Target, a phosphopantetheine-binding protein from Streptomyces: MELRSRPVPGGSPDARSRAPRTATERALAAIWAEVLGSAQEDRERDFFGAGGDSLLVTRVVLRARKTWDIGLTVQVVLDHPVLKDLAEQIDLMVRSAQAPAQP
Starting binder, a nanobody of 120 residues: QVKLQQSGGGLVQPGGSLRLSCAASESISIIDAIGWYRQAPGNQRELVATIYGKVLKKYADSVKGRFTISRDNAKNTVYLQMNNLEPGDTAVYYCNLEKYRFGGYDKEYWGQGTQVTVSS

The predicted pose of the binder on its target:
Amino acid sequence: MELRSRPVPGGSPDARSRAPRTATERALAAIWAEVLGSAQEDRERDFFGAGGDSLLVTRVVLRARKTWDIGLTVQVVLDHPVLKDLAEQIDLMVRSAQAPAQP
Amino acid sequence: QVKLQQSGGGLVQPGGSLRLSCAASESISIIDAIGWYRQAPGNQRELVATIYGKVLKKYADSVKGRFTISRDNAKNTVYLQMNNLEPGDTAVYYCNLEKYRFGGYDKEYWGQGTQVTVSS
Repeated sequence: MELRSRPVPGGSPDARSRAPRTATERALAAIWAEVLGSAQEDRERDFFGAGGDSLLVTRVVLRARKTWDIGLTVQVVLDHPVLKDLAEQIDLMVRSAQAPAQP
Repeated sequence: QVKLQQSGGGLVQPGGSLRLSCAASESISIIDAIGWYRQAPGNQRELVATIYGKVLKKYADSVKGRFTISRDNAKNTVYLQMNNLEPGDTAVYYCNLEKYRFGGYDKEYWGQGTQVTVSS
């Protein structure tokens, strides 16, 4: 079975490529697209620069909480409004949530 | 390495239904993405449906309302229920797993492919 190439591979000679690079970035881009009403193909895009506002941040938070079972807050989105940065925070939160709990 | 074992598929009349399965040899984390692509002869491989995380599903416009992707975490298996099939759905269907890796690089795995043929 042949491997399917991605349009924008991570670490390629097109390192300036702005398309989402990870599953988390692509999922978050899908959430942003649903909330903002337009495709989001730029990992360096600021949510507010893409037309978001504080009300729409709440919709992003609710969708992300359901998607990844994390306690994402509005404040985290405000502190990390760029798609790639927010995706990184989500990755970190998922890793923390999967750490062994106390007995 | 993760192995993806596909099953299902076959020949069906227009309007019929099929269910595809893809079983992963390792558990699928909530940060991973798993889904289905298809390729008809002479065409490029295209996305059909993907699950991100627990509940986020993305479908190609051409299959919305007819296809449903789901997963059974206990069996590490993803399913594609295909209803109201049309001749244009004829293709080889491939399972795809995008697994998170430390360092910001995802690793991609593909199943062996399953033929779906819709014709009278």

Proteins of this family carry chemical intermediates on a flexible cofactor arm. The structures and the binding changes described here alike came from a computational model; none was observed in an experiment. Residues were numbered sequentially along each chain shown.

The modelled site combined target helix surfaces with neighboring loops. In the starting design, CDR1 placed binder Ile30 against target Trp68 and Asp69, and binder Ile31 against Thr24, Asp91 and Val94. From CDR2, Tyr52 lay on Ala23, Arg26 and Ala27, Leu56 touched Ala27, Ile31 and Thr67 of the target, and Lys54 paired with Asp69. From CDR3, Glu98 and Glu108 faced target arginines, Tyr100 contacted Asp91, and Asp106 reached Thr22 and the backbone of Ala23. Each mutant below was compared with the best design up to that point, called the baseline.

The first mutant carried a single CDR3 swap, Glu98 to Leu, and its predicted binding was reduced. In the baseline, Glu98 formed salt bridges with target Arg6 and Arg26 and also touched Ala23. The model gave no dependable placement for the mutant, so the new contacts of Leu98 are unknown. Leucine cannot form salt bridges, and losing that charge pairing may have contributed. The baseline stayed as it was.

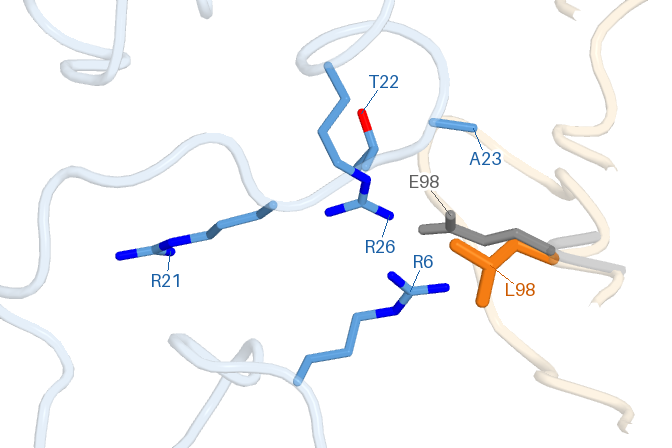
Close-up of Glu98 to Leu, with the old side chain in gray, the new one in orange and target residues Arg6, Arg21, Thr22, Ala23 and Arg26 in blue. In every panel, a dashed line is a polar contact in that particular model; the text follows the consensus of the predictions, so the two can differ.

The next mutant combined Tyr52 to Gln in CDR2 with Asp106 to Ser in CDR3. A large loss of binding was predicted. Tyr52 had covered target Ala23, Arg26 and Ala27, while the Asp106 side chain had hydrogen-bonded to the backbone of Ala23 and touched Thr22. No reliable pose emerged for the pair. Glutamine lacks an aromatic ring and serine lacks a negative charge, so either change might have hurt; the pair cannot separate them. The baseline was retained.

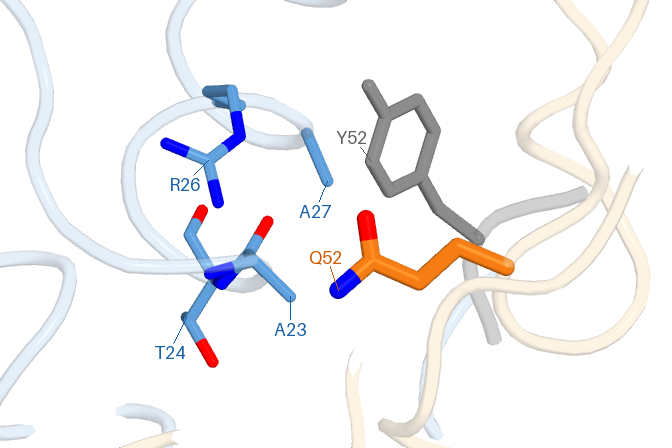
Close-up of Tyr52 to Gln, laid onto the earlier design's pose, with target residues Ala23, Thr24, Arg26 and Ala27.

Lys54 to Leu in CDR2 was then joined with Tyr100 to His in CDR3, and the modelled interaction got stronger. Lys54 had made a salt bridge with target Asp69; Leu54 gave that up but kept the backbone-to-backbone hydrogen bond with Thr67. His100 still lay against Asp91, as Tyr100 had. The pose moved, bringing binder Phe102 onto Asp91 and Leu92 and Tyr105 onto Pro13, while Ile30 left Asp69. Those added contacts may have offset the lost charge pair, though the separate effects of the two swaps remain unknown. This mutant became the baseline.

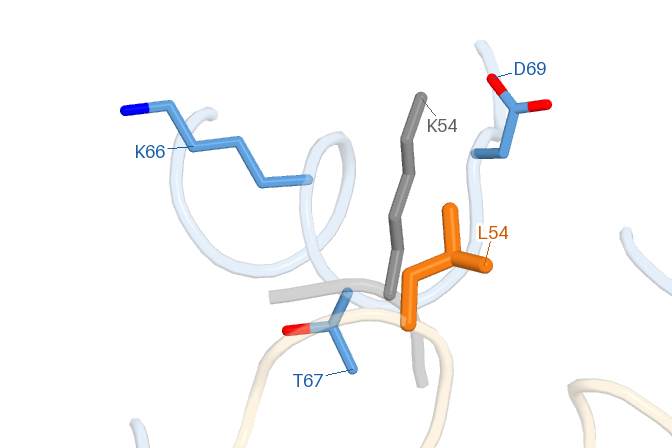
Close-up of Lys54 to Leu, with target residues Lys66, Thr67 and Asp69.

In CDR1, Ile31 to Leu was tested alone, and it was expected to enhance affinity. By this stage Ile31 touched target Asp91 and Val94, and Leu31 touched the same two residues. Elsewhere, Phe102 lost Leu92 and Tyr105 lost Pro13. The two side chains are equally greasy and differ only in shape, and the listed contacts do not explain the gain. The mutant was carried forward as the baseline.

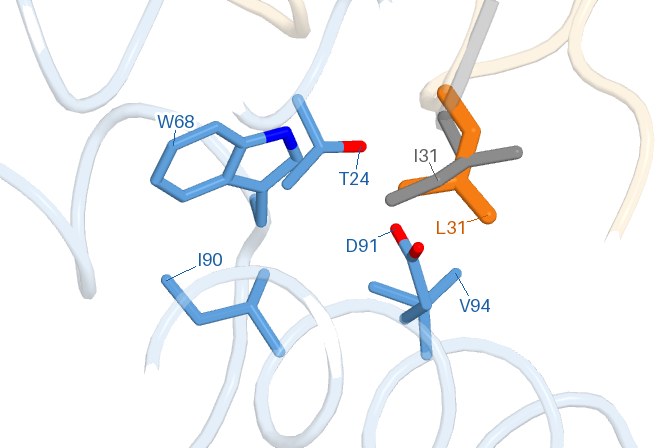
Close-up of Ile31 to Leu, with target residues Thr24, Trp68, Ile90, Asp91 and Val94.

Two aromatic exchanges came together next, Tyr52 to Phe in CDR2 and Phe102 to Tyr in CDR3. Predicted binding was greatly reduced. Tyr52 had rested on target Ala23, Arg26 and Ala27, and Phe102 on Asp91 and Arg95. The first swap removed a hydroxyl and the second added one, keeping a ring at both positions. With no trustworthy pose for the mutant, the contacts cannot say which change mattered. The baseline did not change.

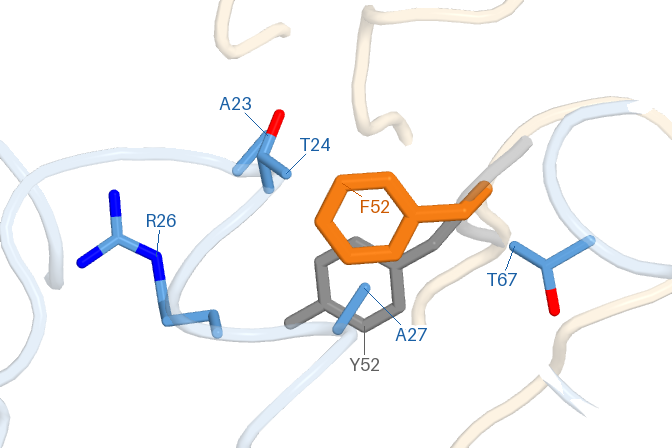
Close-up of Tyr52 to Phe, laid onto the earlier design's pose, with target residues Ala23, Thr24, Arg26, Ala27 and Thr67.

Glu98 to Leu was tried again, now with Lys58 to Ile in CDR2, and predicted binding improved. Lys58 had only marginal contact with target Ala30, whereas Ile58 rested firmly against it. Glu98 had bridged to Arg26 and hydrogen-bonded through its side chain to the backbone of Ala23; Leu98 replaced those polar links with contacts to the same two residues. Binder Tyr37 also gained Ser5. A greasy side chain plausibly suits Ala30 better than lysine does. The same Leu98 swap had lost by itself in the starting design, but both its partner and its background were different here, so neither swap can be credited alone. This mutant became the baseline.

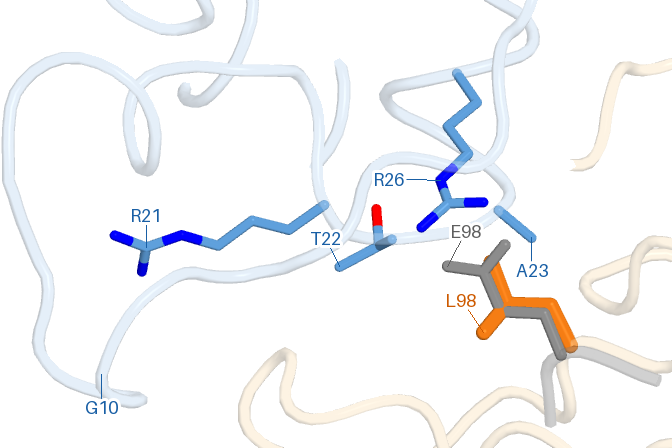
Close-up of Glu98 to Leu, with target residues Gly10, Arg21, Thr22, Ala23 and Arg26.

Tyr52 to Arg in CDR2 was paired with Leu98 to Ile in CDR3, and the modelled interaction became far weaker. Tyr52 had covered target Ala23, Arg26 and Ala27, and Leu98 had touched Ala23 and Arg26. No confident placement was obtained. Arg52 would put a positive charge where the baseline met Arg26, so repulsion is one possible reason, but the effect of Ile98 was not isolated. The baseline was kept.

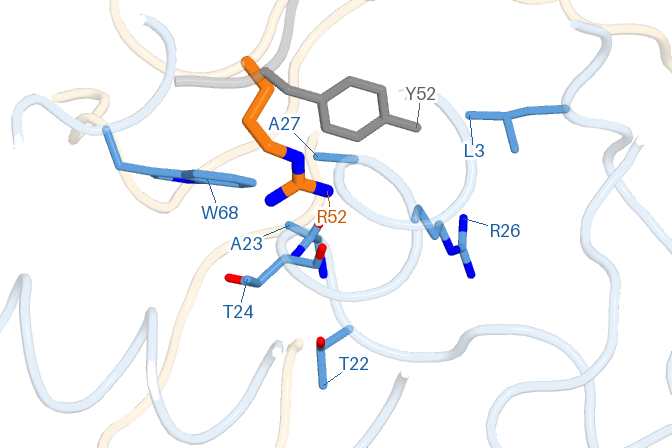
Close-up of Tyr52 to Arg, laid onto the earlier design's pose, with target residues Leu3, Thr22, Ala23, Thr24, Arg26, Ala27 and Trp68.

The single swap Leu98 to His brought a predicted loss. His98 formed a hydrogen bond to target Arg26 and stayed in contact with it, but no longer touched Ala23. The pose shifted, with Phe102 gaining Asp91 and Tyr37 losing Ser5. Histidine is more polar than leucine, which may make it a poorer match for Ala23; the new hydrogen bond evidently did not compensate in the model. The baseline remained in place.

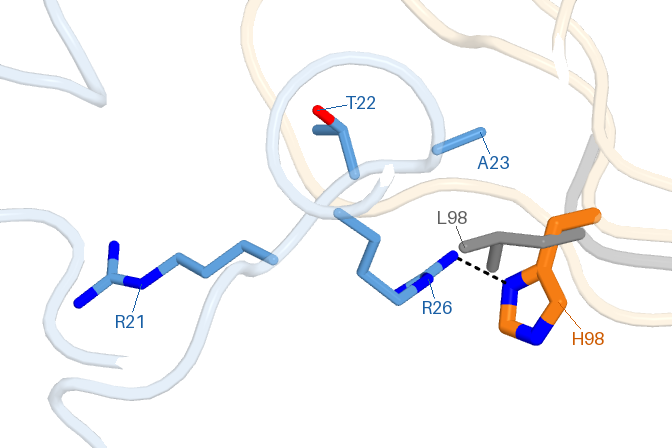
Close-up of Leu98 to His, with target residues Arg21, Thr22, Ala23 and Arg26.

Leu54 to Gly in CDR2 and Arg101 to His in CDR3 were made together, and this mutant was expected to reduce affinity. Leu54 had held target Thr67 through a backbone hydrogen bond and touched Asp69; Gly54 kept no lasting contact. Position 101 had none before or after. Phe102 gained Leu92 and Tyr37 lost Ser5. Glycine has no side chain to cover the surface, so the change at 54 is the likelier cause, though the pair leaves some doubt. The baseline was unchanged.

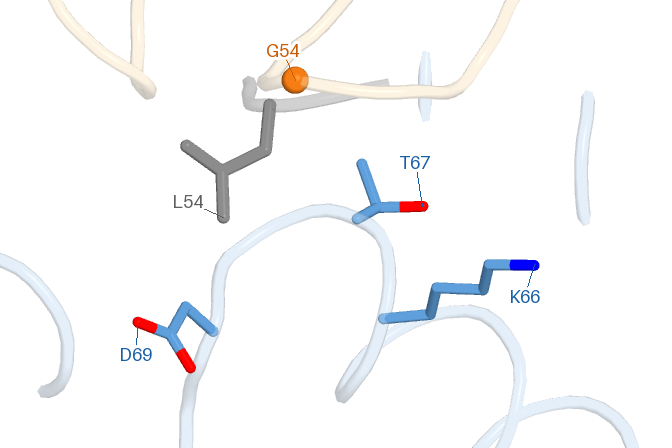
Close-up of Leu54 to Gly, with target residues Lys66, Thr67 and Asp69.

Next door in CDR2, Gly53 to Thr was tested alone, and predicted binding was strongly reduced. Gly53 had only grazed target Thr67 and Trp68, while Thr53 lay fully against both. The pose shifted, however, and Leu54 lost both its backbone hydrogen bond with Thr67 and its contact with Asp69; Tyr37 also lost Ser5. The added bulk probably disturbed the neighboring contacts, costing more than it brought. The baseline stood.

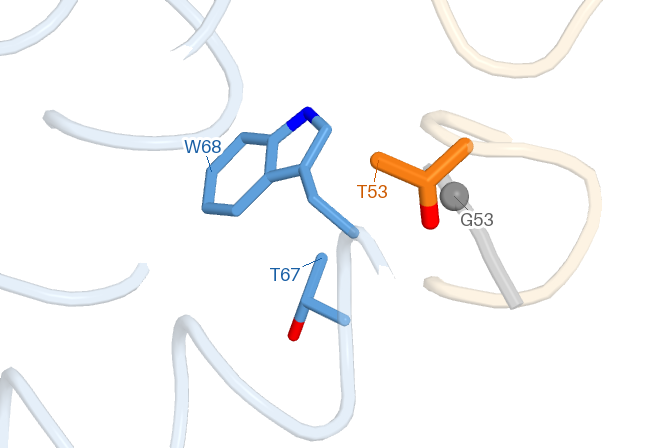
Close-up of Gly53 to Thr, with target residues Thr67 and Trp68.

With Leu54 to Ile as the only swap, predicted binding was essentially unchanged. Ile54 preserved the backbone hydrogen bond with target Thr67 and the contact with Asp69, and its side chain also met Thr67. Tyr37 lost Ser5. Similar size and greasiness probably account for the near tie. Leu54 stayed in the baseline.

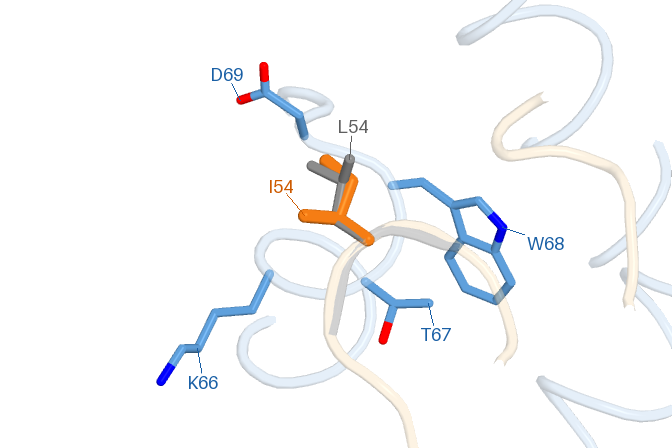
Close-up of Leu54 to Ile, with target residues Lys66, Thr67, Trp68 and Asp69.

Leu56 to Gly in CDR2 was combined with Leu98 to Tyr in CDR3, and a large drop in affinity was predicted. Leu56 had contacted target Ala27, Ile31 and Thr67, and Leu98 had contacted Ala23 and Arg26. The mutant's pose was too uncertain to read. Gly56 would remove a greasy side chain from a largely greasy patch, a plausible cost, but the bulkier Tyr98 could also have contributed. The baseline was retained.

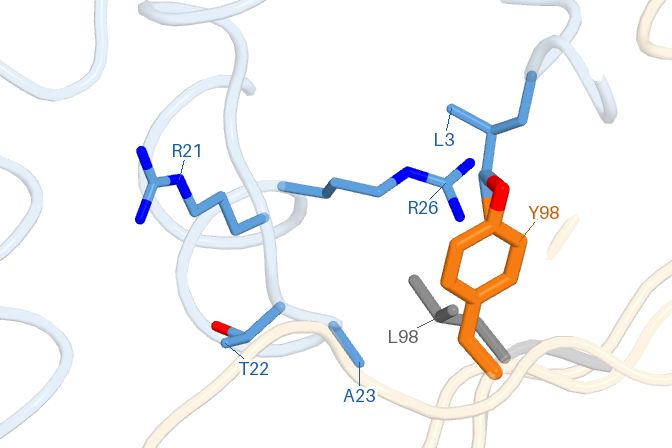
Close-up of Leu98 to Tyr, with target residues Leu3, Arg21, Thr22, Ala23 and Arg26.

Two CDR2 swaps, Tyr52 to Arg and Leu54 to Met, were then made together, and the modelled interaction was much weaker. The baseline had Tyr52 on target Ala23, Arg26 and Ala27, with Leu54 bonded through its backbone to Thr67 and touching Asp69. The model could not place the mutant with confidence. Arginine near Arg26 again risks like-charge repulsion, while the share due to Met54 is unknown. The baseline held.

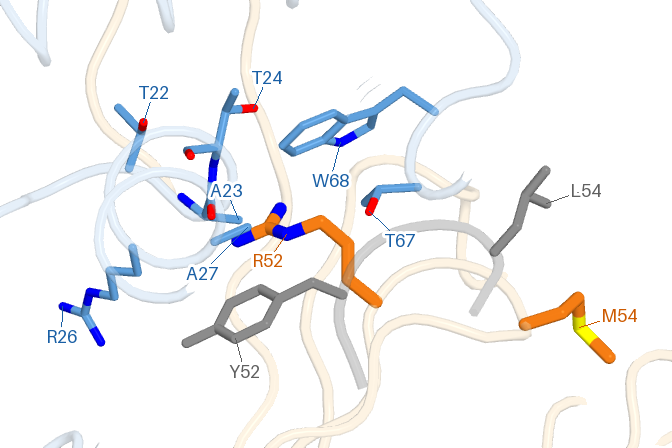
Close-up of Tyr52 to Arg and Leu54 to Met, laid onto the earlier design's pose, with target residues Thr22, Ala23, Thr24, Arg26, Ala27, Thr67 and Trp68.

Ala33 to Val in CDR1 joined Leu54 to Ile in CDR2, and predicted binding fell sharply. Val33 made firm contact with target Ala23, which Ala33 had scarcely reached, and Ile54 kept the backbone hydrogen bond with Thr67 but not the contact with Asp69. As the pose moved, His100 gained a hydrogen bond to Asp91, but Tyr52 lost Ala23, Leu56 lost Ala27 and Tyr37 lost Ser5. Since Ile54 alone had been neutral, the extra bulk of Val33 is the main suspect, unless the two swaps interfered with each other. The baseline was kept.

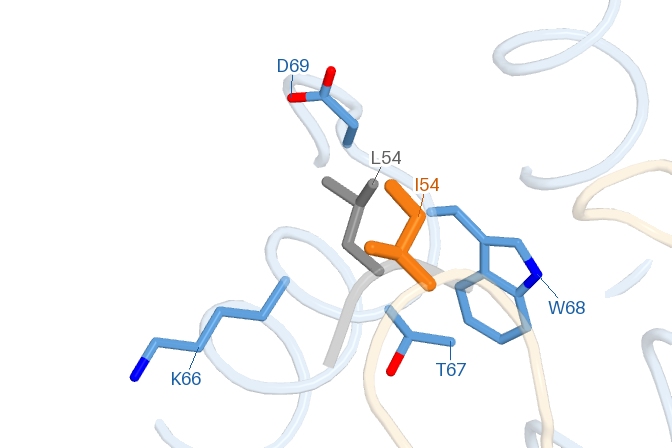
Close-up of Leu54 to Ile, with target residues Lys66, Thr67, Trp68 and Asp69.

Leu98 to Val, a single swap in CDR3, weakened the modelled interaction. Val98 still touched target Ala23 but no longer reached Arg26. The pose shifted; Glu108 gained a salt bridge with Arg26, while Leu54 lost Asp69 and Tyr37 lost Ser5. Valine is smaller than leucine, which may explain the reduced coverage. The baseline was not replaced.

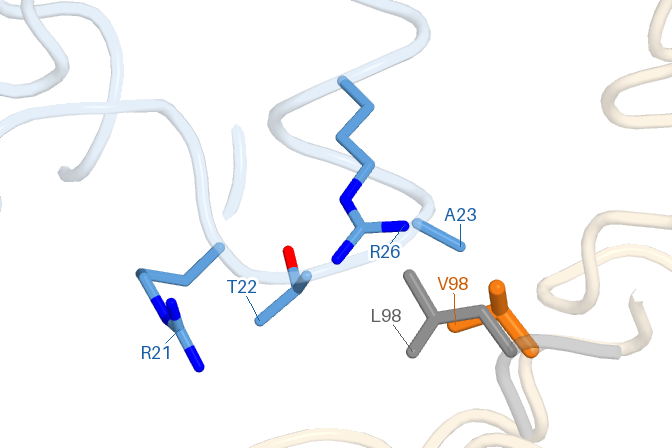
Close-up of Leu98 to Val, with target residues Arg21, Thr22, Ala23 and Arg26.

Tyr52 to Arg was also paired with Ile58 to Val, both in CDR2, and predicted binding was again far lower. Tyr52 had covered target Ala23, Arg26 and Ala27, and Ile58 had rested on Ala30. No dependable pose was found. Val58 is a mild reduction in size, so the charged Arg52 seems the likelier problem, although neither was tested separately here. The baseline carried on.

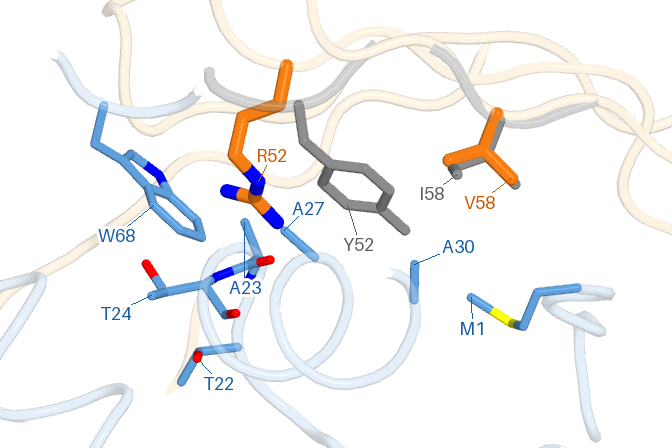
Close-up of Tyr52 to Arg and Ile58 to Val, laid onto the earlier design's pose, with target residues Met1, Thr22, Ala23, Thr24, Ala27, Ala30 and Trp68.

Leu31 to Thr in CDR1 and Leu98 to Gln in CDR3 were combined, and the mutant was expected to reduce affinity severely. Thr31 kept target Val94 but lost Asp91. Gln98 hydrogen-bonded to Arg26 but gave up Ala23. Phe102 gained Asp91, and Tyr37 lost Ser5. Both swaps replaced greasy side chains with polar ones, a plausible shared cause that the pair cannot divide. The baseline remained the best design.

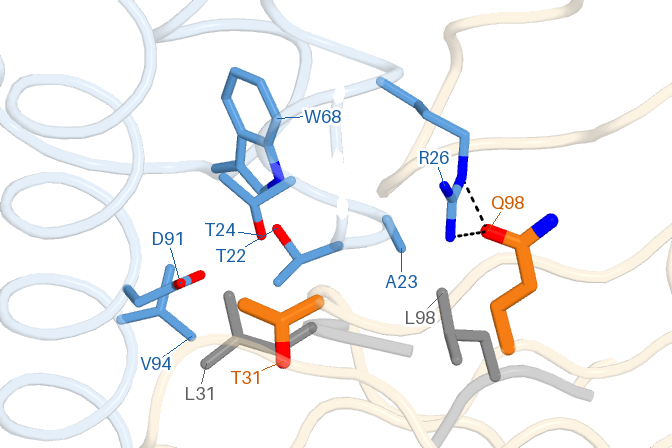
Close-up of Leu31 to Thr and Leu98 to Gln, with target residues Thr22, Ala23, Thr24, Arg26, Trp68, Asp91 and Val94.

The best design overall was therefore the mutant that introduced Ile58 and Leu98, which also carried Leu31, Leu54 and His100. Its predicted binding was far better than the start's, with a confident modelled interface.

Final binder: QVKLQQSGGGLVQPGGSLRLSCAASESISILDAIGWYRQAPGNQRELVATIYGLVLKIYADSVKGRFTISRDNAKNTVYLQMNNLEPGDTAVYYCNLLKHRFGGYDKEYWGQGTQVTVSS

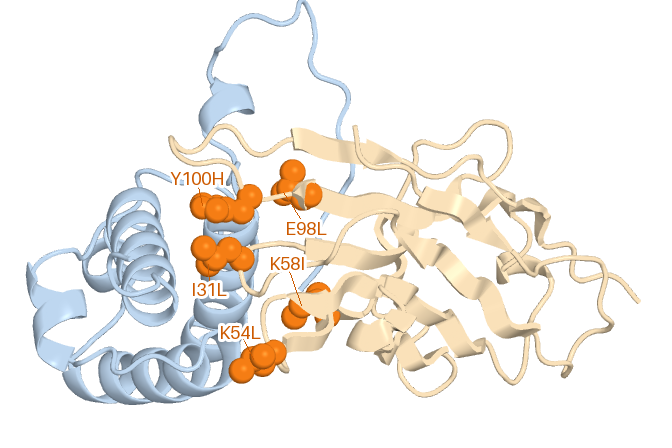
The whole final complex, with the target in pale blue, the binder in pale orange and the side chains that differ from the start as orange spheres.

The predictions favored a binder that lays a mostly greasy surface over the target's Ala23 to Ile31 stretch and anchors its edges at Thr67 to Asp69 and Asp91 to Val94. Tyr52 looked central: Gln, Phe and Arg there all accompanied large losses, though always beside a second swap. Leu98 suited Ala23 and Arg26 in the later background, where His and Val each lost when tested alone; Ile, Tyr and Gln fared worse still, but in pairs. Its value depended on context, because the same leucine had lost in the starting design.

At position 54, a medium-sized greasy side chain served well, with Leu and Ile nearly equal, while the backbone held Thr67. Gly was worse there, with a second swap present. Gly53 is best left small, and Ala33 probably is too. Leu31 was favored over Ile near Asp91 and Val94, and Ile58 offered Ala30 a greasy partner, although its own contribution was never isolated. Leu56 and Asp106 are sensible to keep, on weaker evidence, since each was changed only alongside another swap.

What to avoid, on these predictions, is added bulk at tight CDR positions, positive charge at 52 near the target's Arg26, and polar replacements at 98. New contacts alone were a poor guide: several mutants gained a hydrogen bond or a closer fit and were still predicted to bind less well.